Student: The target is bacterial DNA polymerase III subunit psi: MKQSRNNYLEALGIPDFLYSKIYSDKETSTSSNIILVEFKSEISFCEPGECQDLLIKMLASIELNLGNVDLISIEKSMVDEFIKSNSSKVILVMDSSFGSNEPIYFSTHHPKDILKNSKLKRESWEVLKKIKQCLK

The starting minibinder is: MSEEEMEAILRELRKTLKGRLAKIKIPLEASLEEVMAFAERAKRFLHRIGFDVWGVEIEEGKVTLYARLREEFAQ

Computed backbone of the complex, before any changes:
Amino acid sequence: MKQSRNNYLEALGIPDFLYSKIYSDKETSTSSNIILVEFKSEISFCEPGECQDLLIKMLASIELNLGNVDLISIEKSMVDEFIKSNSSKVILVMDSSFGSNEPIYFSTHHPKDILKNSKLKRESWEVLKKIKQCLK
Amino acid sequence: MSEEEMEAILRELRKTLKGRLAKIKIPLEASLEEVMAFAERAKRFLHRIGFDVWGVEIEEGKVTLYARLREEFAQ
Repeated sequence: MKQSRNNYLEALGIPDFLYSKIYSDKETSTSSNIILVEFKSEISFCEPGECQDLLIKMLASIELNLGNVDLISIEKSMVDEFIKSNSSKVILVMDSSFGSNEPIYFSTHHPKDILKNSKLKRESWEVLKKIKQCLK
Repeated sequence: MSEEEMEAILRELRKTLKGRLAKIKIPLEASLEEVMAFAERAKRFLHRIGFDVWGVEIEEGKVTLYARLREEFAQ
């Protein structure tokens, strides 16, 4: 279910000026060194809801919050190029069928799948602990 | 349109959308590398005007930024 127009900034010319006039001087926020990747589907961890709430709890278990990570939703066909382009980052691909290639990237279950099968939490926790060790 | 005018428009939009989530859809046909560079610049700009971008969706011909107005800018 999509949120109402009042929750999203879609109209009013914003996209046009972002193409040509992006002000990049004096960034006051830090870009994250940690990227969480999902494959685009009907249920996204970028949307507020049960899936994102679980993701927040999972990150908290390794002393992170949403401000510490970048959430990325991409088509699966783009993932190999995405990983190559972000080789300096810690990458976690959250898809149950996508294997890890440590130390290049990690993989675990997507929160949508963990919601359906809580036994997957322990497998995900083991991967999160590895990521926590990489961050030290 | 000047950068000052764009900032003024965005400030007015921020007032209208106070306390709201923003999902910004941008038509963009570019390489993945170019799309990611664009998203980084857009995140910096949005942060400057009071939004935190927590997520980015990338698909063919479009990028979507998921943002929310930070608490200190919500009034």

Tutor: All structures and binding changes here are computed predictions, not laboratory measurements.

Student: Round one is L21I+W54F. Binder L21 and W54 touch target P48, and W54 hydrogen-bonds to target C46's backbone. Does this give a stronger partner than the starting template?

Tutor: No, a weaker one is predicted. I21 still touches P48, while F54 keeps only its backbone pairing with target L71. Phenylalanine lacks tryptophan's ring NH, which may explain the lost C46 bond.

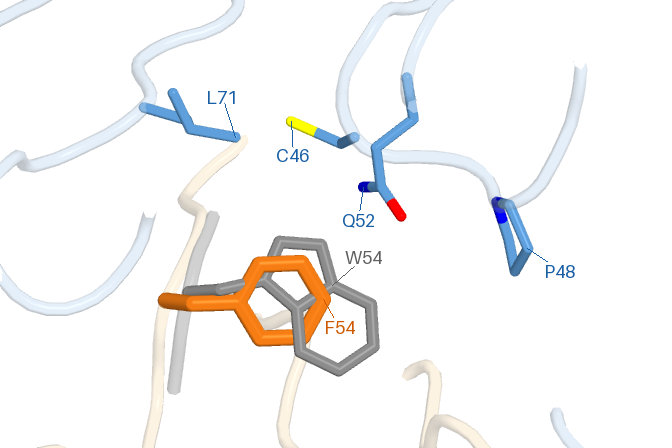
W54F near target C46, P48 and L71, with the old side chain gray, the new orange and target residues blue. Only one of the repeated predictions is pictured each time, with dashes for its possible hydrogen bonds; the text counts only contacts that most of the models share.

Student: Binder K25 forms a salt bridge with target E10, and L32 rests against target E81 and F82. How does K25Y+L32R affect recognition?

Tutor: Predicted recognition suffers greatly, with no reliable placement for the binder. Arginine may be too polar beside F82, though the salt bridge is removed too.

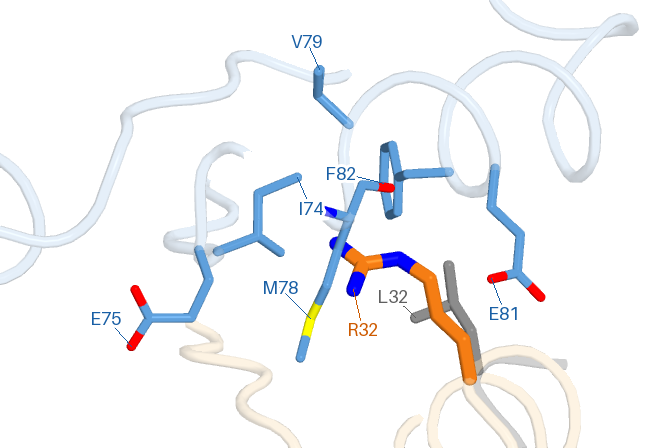
L32R overlaid on the template's pose, near target E81 and F82.

Student: Would you expect R48F+I58A to destabilise the complex? Binder R48 grazes target D25, while I58 pairs with target S73's backbone and touches I74.

Tutor: Yes, severe destabilisation is predicted, and the binding mode becomes uncertain. Alanine may leave too little side chain to cover I74.

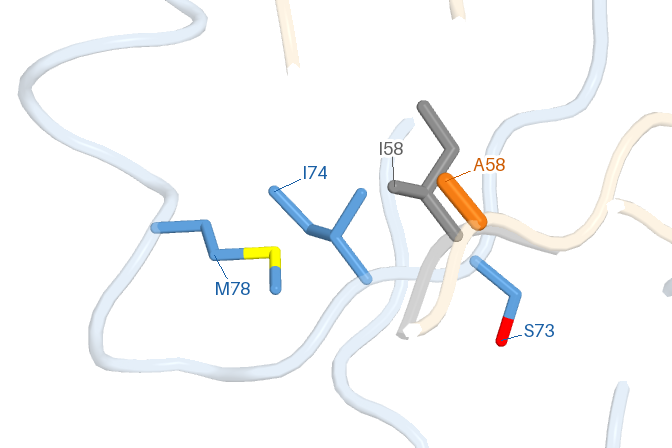
I58A overlaid on the template's pose, near target S73 and I74.

Student: Binder P27 makes a backbone hydrogen bond to target Y19, and E40 sits near the like-charged target D70. Is P27E+E40Y a weaker or stronger partner?

Tutor: Weaker, the prediction suggests. Neither new residue finds a lasting contact, and the binder moves, losing contacts with target F17, Y19 and P48. Any relief from repulsion seems insufficient.

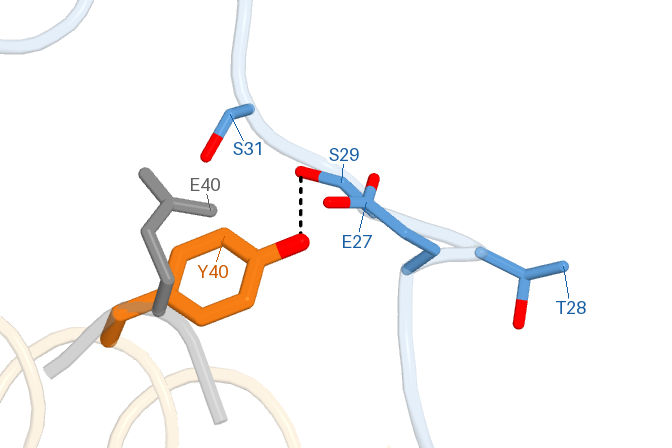
E40Y near target E27, T28 and S31.

Student: Binder K43 forms a salt bridge with target D70, and E57 another with target K40. Is K43Y+E57H expected to increase affinity?

Tutor: No, a large decrease is expected, with no dependable pose. Removing two complementary charges at once is the likely cause.

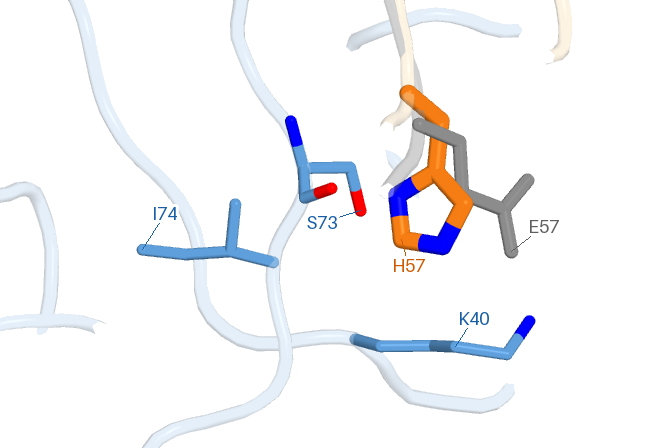
E57H overlaid on the template's pose, near target K40 and S73.

Student: Binder L28 brushes target Y19, and I58 lies against target I74. Does L28F+I58Q hold on as well as before?

Tutor: No, it is predicted to hold far less well, and its position is unresolved. Glutamine's amide may suit greasy I74 poorly, though F28 could contribute.

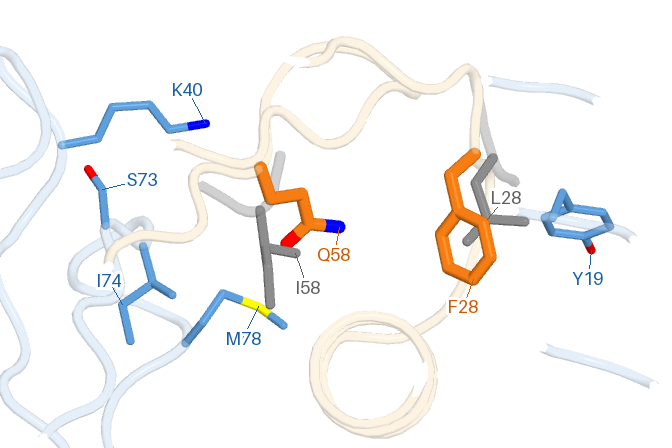
L28F+I58Q near target Y19, S73 and I74.

Student: Binder L21 touches target P48, and L32 touches target E81 and F82. Could L21N+L32D give a stronger partner than the template?

Tutor: No, a much weaker one is predicted, without a trustworthy pose. Both substitutions make hydrophobic contacts polar, and D32 might also repel E81.

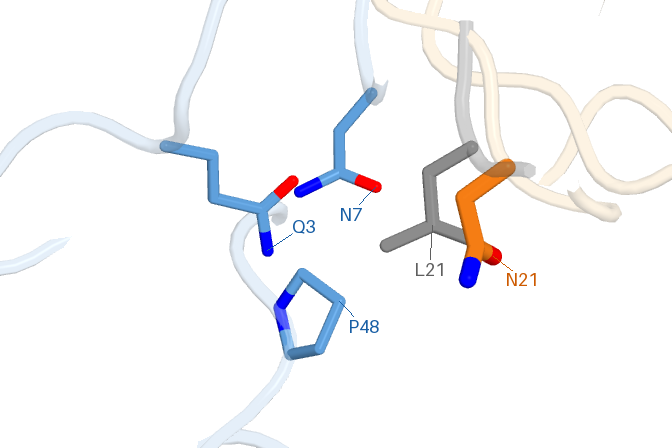
L21N overlaid on the template's pose, near target N7 and P48.

Student: Binder R48 skims target D25, and E57 pairs with target K40. What does R48V+E57L do to recognition?

Tutor: Modelled recognition deteriorates sharply, and no clear binding mode emerges. Leucine cannot balance K40's charge, which probably matters more than R48's marginal contact.

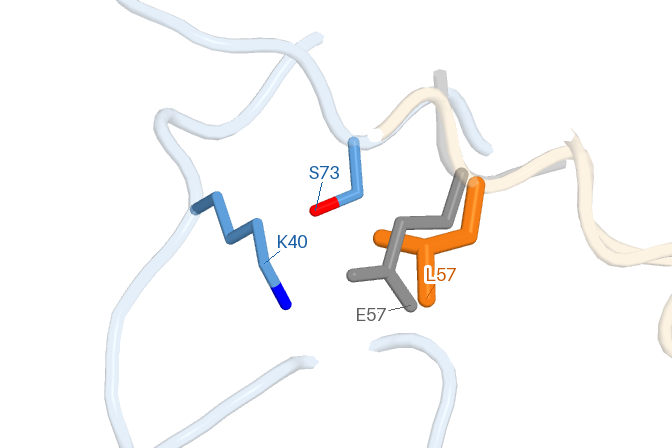
E57L overlaid on the template's pose, near target K40 and S73.

Student: Would A22L+E59L destabilise the complex? Binder A22 grazes target Y8 and L9, while E59 lies between target K40 and the like-charged E75.

Tutor: Yes, it is predicted to be much less stable. L59 touches K40 and E75, L22 finds no regular partner, and the repositioned binder loses contacts with target F17 and Y19. Perhaps attraction to K40 outweighs repulsion from E75.

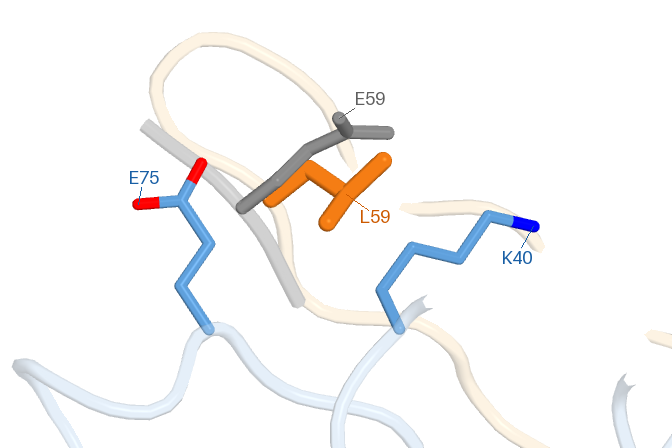
E59L near target K40 and E75, with the old binder overlaid on the new pose.

Student: Binder T16 has no consistent target contact, and K25 has its salt bridge with target E10. Is T16S+K25E weaker or stronger?

Tutor: Stronger, by prediction, so it becomes the template. Neither new residue engages the target steadily. The binder resettles, losing contacts with target F17 and P48, while its H47 reaches target T30 and its I58 reaches target M78. The benefit may be indirect, but the E10 bridge looks dispensable.

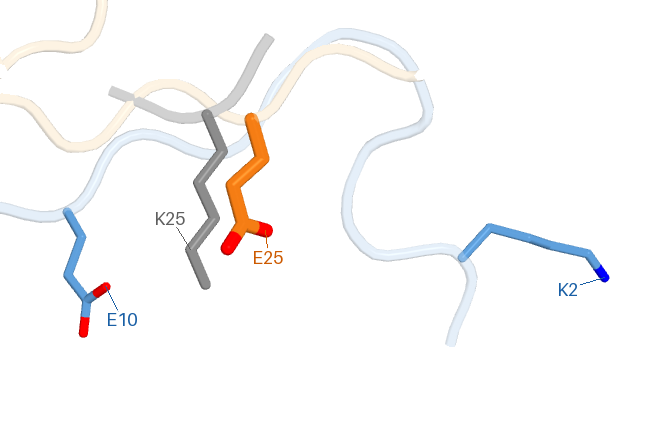
K25E near target K2 and E10.

Student: Binder E57 still pairs with target K40, and I58 now touches target I74 and M78. Is E57R+I58A expected to raise affinity?

Tutor: No, a steep fall is expected. In an altered pose, R57 hydrogen-bonds to target S41's backbone and to S73, but the K40 bridge is gone, and A58 keeps only its backbone pairing. The new bonds apparently cannot replace the lost charge pairing and hydrophobic cover.

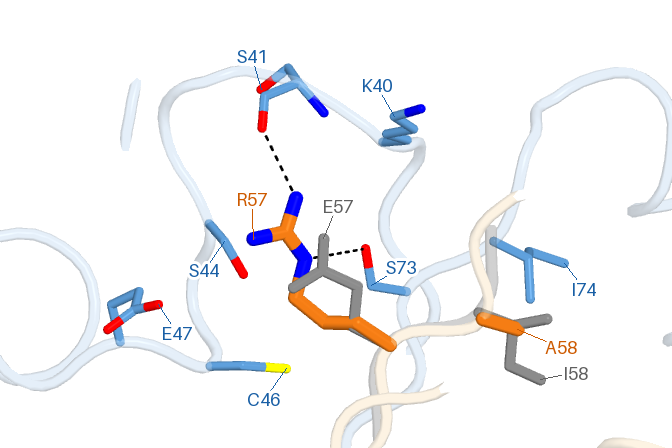
E57R+I58A near target K40, S41, S73 and I74, with the old binder overlaid on the new pose.

Student: Binder loop residues K18 and R70 make no regular target contact. Does K18Y+R70M hold on as well?

Tutor: Yes, about as well in the prediction, and the template stays. Despite some binder movement, both positions remain off the interface, which probably explains the tolerance.

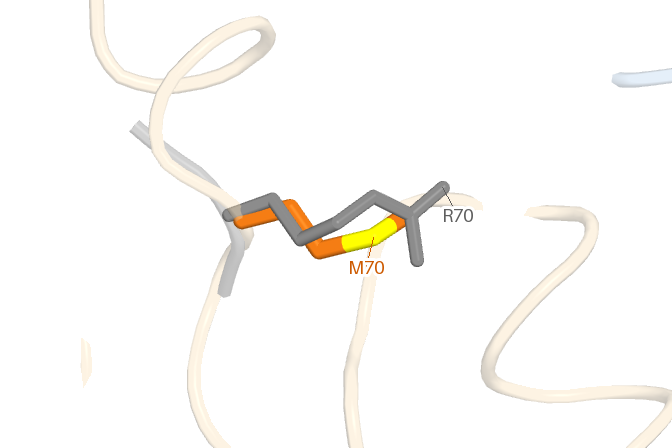
R70M, with the old binder overlaid on the new pose and no target residue near enough to draw.

Student: Binder K43 pairs with target D70, while D52 has no stable contact. Does K43R+D52E make a stronger partner?

Tutor: No, a far weaker one is predicted. R43 loses the bridge, E52 only brushes target G67, and binder I58 leaves target M78 as the binder moves. Both charges are preserved, so side-chain length and shape seem to matter.

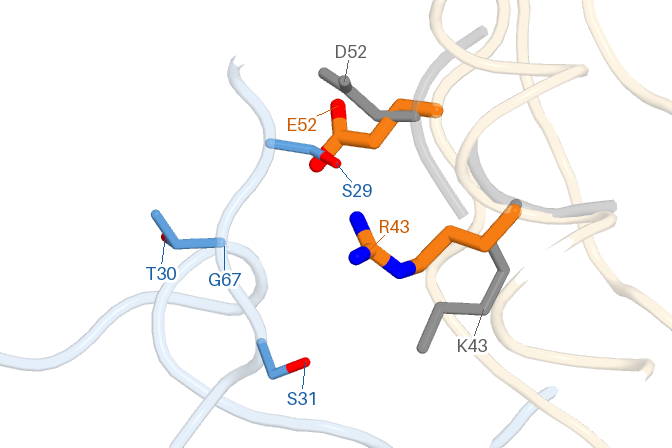
K43R+D52E near target S31 and G67, with the old binder overlaid on the new pose.

Student: Binder I58 touches target I74 and M78, and loop residue E71 has no steady partner. How does I58Y+E71L affect recognition?

Tutor: Predicted recognition improves, and this becomes the template. Y58 spans target I72, I74 and F82, and its backbone pairs with target E75 as well as S73. L71 meets target I22. The ring probably fills the hydrophobic patch better, though either substitution may contribute.

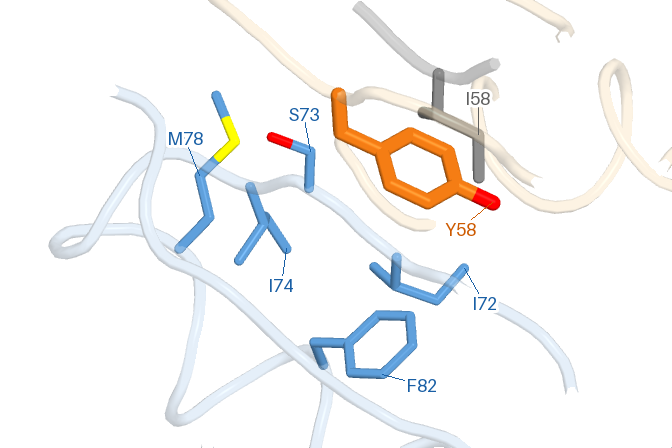
I58Y near target I72, I74 and F82.

Student: Binder G55 lightly touches target C46 and L71, and E60 skims target E75 and M78. Would G55V+E60I destabilise the complex?

Tutor: Yes, heavily, according to the prediction, which cannot place the binder reliably. Position 55 lies within the strand that pairs with the target, where a branched side chain may not fit.

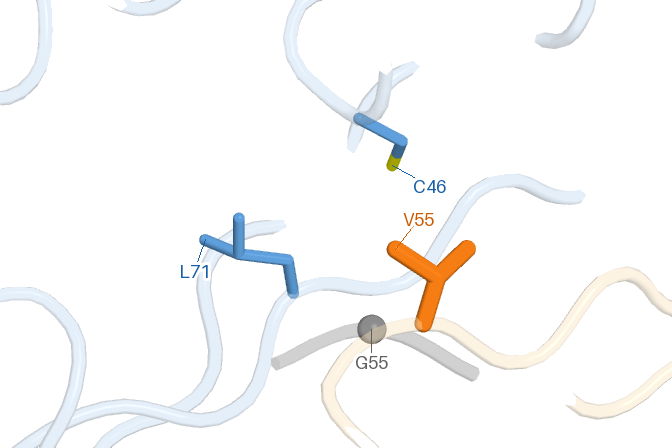
G55V near target C46 and L71.

Student: Binder Y58 covers target I72, I74 and F82, and R70 now grazes target I22. Is Y58F+R70M weaker or stronger?

Tutor: Much weaker, the prediction indicates. The binder moves, F58 loses F82 and the E75 backbone bond, and M70 has no lasting contact. R70M was tolerated alongside K18Y, so suspicion falls on the missing hydroxyl, although the contacts do not reveal its role.

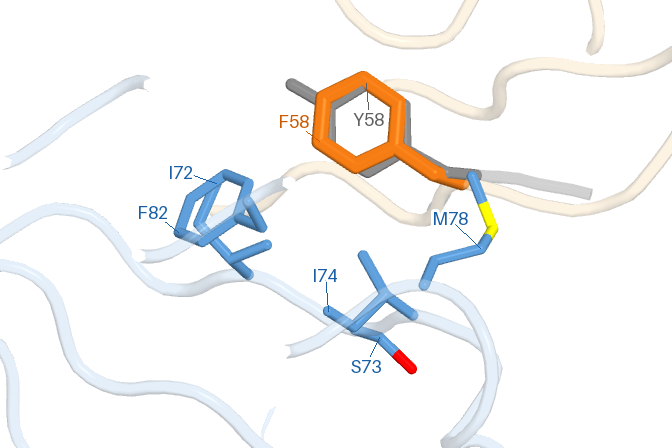
Y58F near target I72, I74 and F82, with the old binder overlaid on the new pose.

Student: Binder L32 touches target E81 and F82, and Y58 also reaches F82. Is L32F+Y58I expected to increase affinity?

Tutor: No, a large drop is expected. In a displaced pose, F32 adds target M78, but I58 loses target I72, F82 and the E75 backbone bond. That again suggests tyrosine suits position 58, though F32 may share the blame.

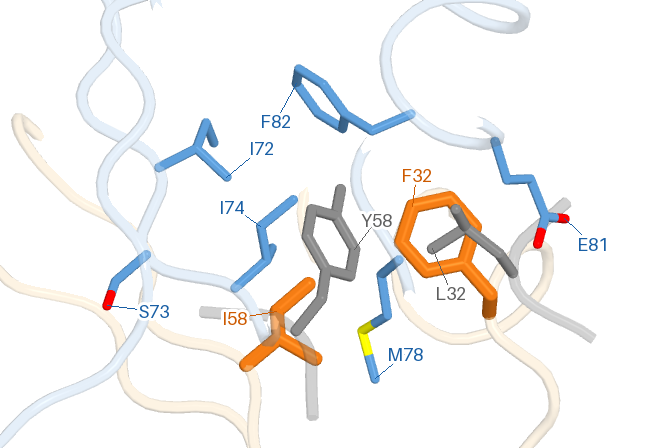
L32F+Y58I near target I74, M78 and F82.

Student: Binder M36 lies against target F82 and S85, and W54 hydrogen-bonds to target C46 and L71. Does M36K+W54V hold on as well?

Tutor: No, its predicted hold is far poorer, and the pose is uncertain. Lysine would put a charge beside F82, and valine lacks the ring NH that presumably reaches C46.

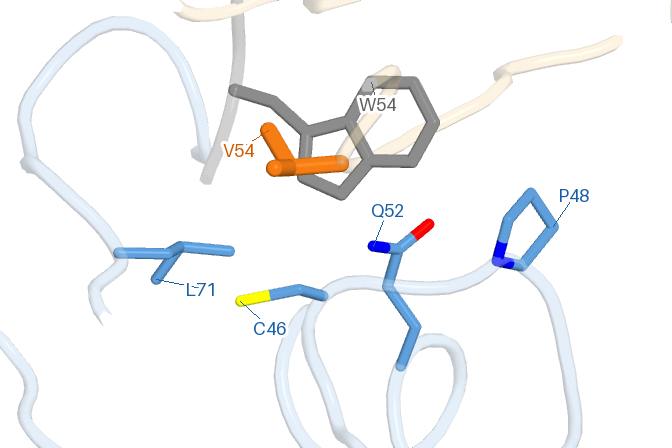
W54V near target C46, P48 and L71.

Student: Binder E40 now hydrogen-bonds to target S31, and F51 touches target L12. Does E40D+F51Y give a stronger partner than the template?

Tutor: No, a much weaker one is predicted. Both contacts disappear, and the binder's first helix loses contacts with target Y8, A11 and L12. Aspartate may be too short for S31, and tyrosine too polar beside L12.

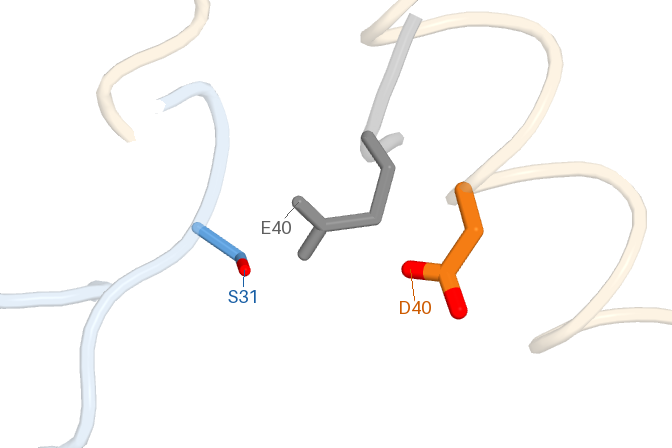
E40D near target S31.

Student: Which design is best overall?

Tutor: The one carrying T16S+K25E+I58Y+E71L, with a confidently modelled interface and far better predicted binding than the start: MSEEEMEAILRELRKSLKGRLAKIEIPLEASLEEVMAFAERAKRFLHRIGFDVWGVEYEEGKVTLYARLRLEFAQ

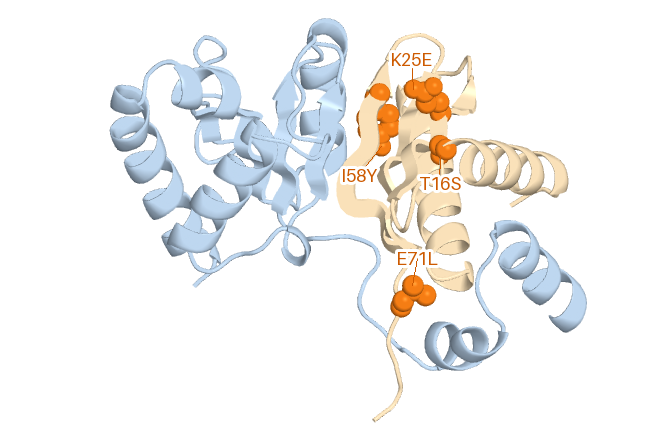
The final complex, with the target pale blue, the binder pale orange and changed side chains as orange spheres.

Student: What does this target want from a binder?

Tutor: The predictions favor a binder strand, positions 54 to 58, paired with the backbone of target L71, S73 and E75. Along it, they favor tryptophan at 54 for target C46, glycine at 55, and tyrosine at 58 over target I72, I74 and F82. Binder glutamates 57 and 59 complement target K40, lysine 43 meets target D70, and glutamate 40 reaches target S31. Hydrophobic side chains suit binder positions 32 and 36 beside target F82, 51 beside target L12, and 71 beside target I22.

They disfavor charges against F82, a small or amide side chain at 58, and breaking the K40 or D70 salt bridges, and even conservative swaps at these contacts look risky. Since substitutions always come in pairs, each single-position preference remains an inference.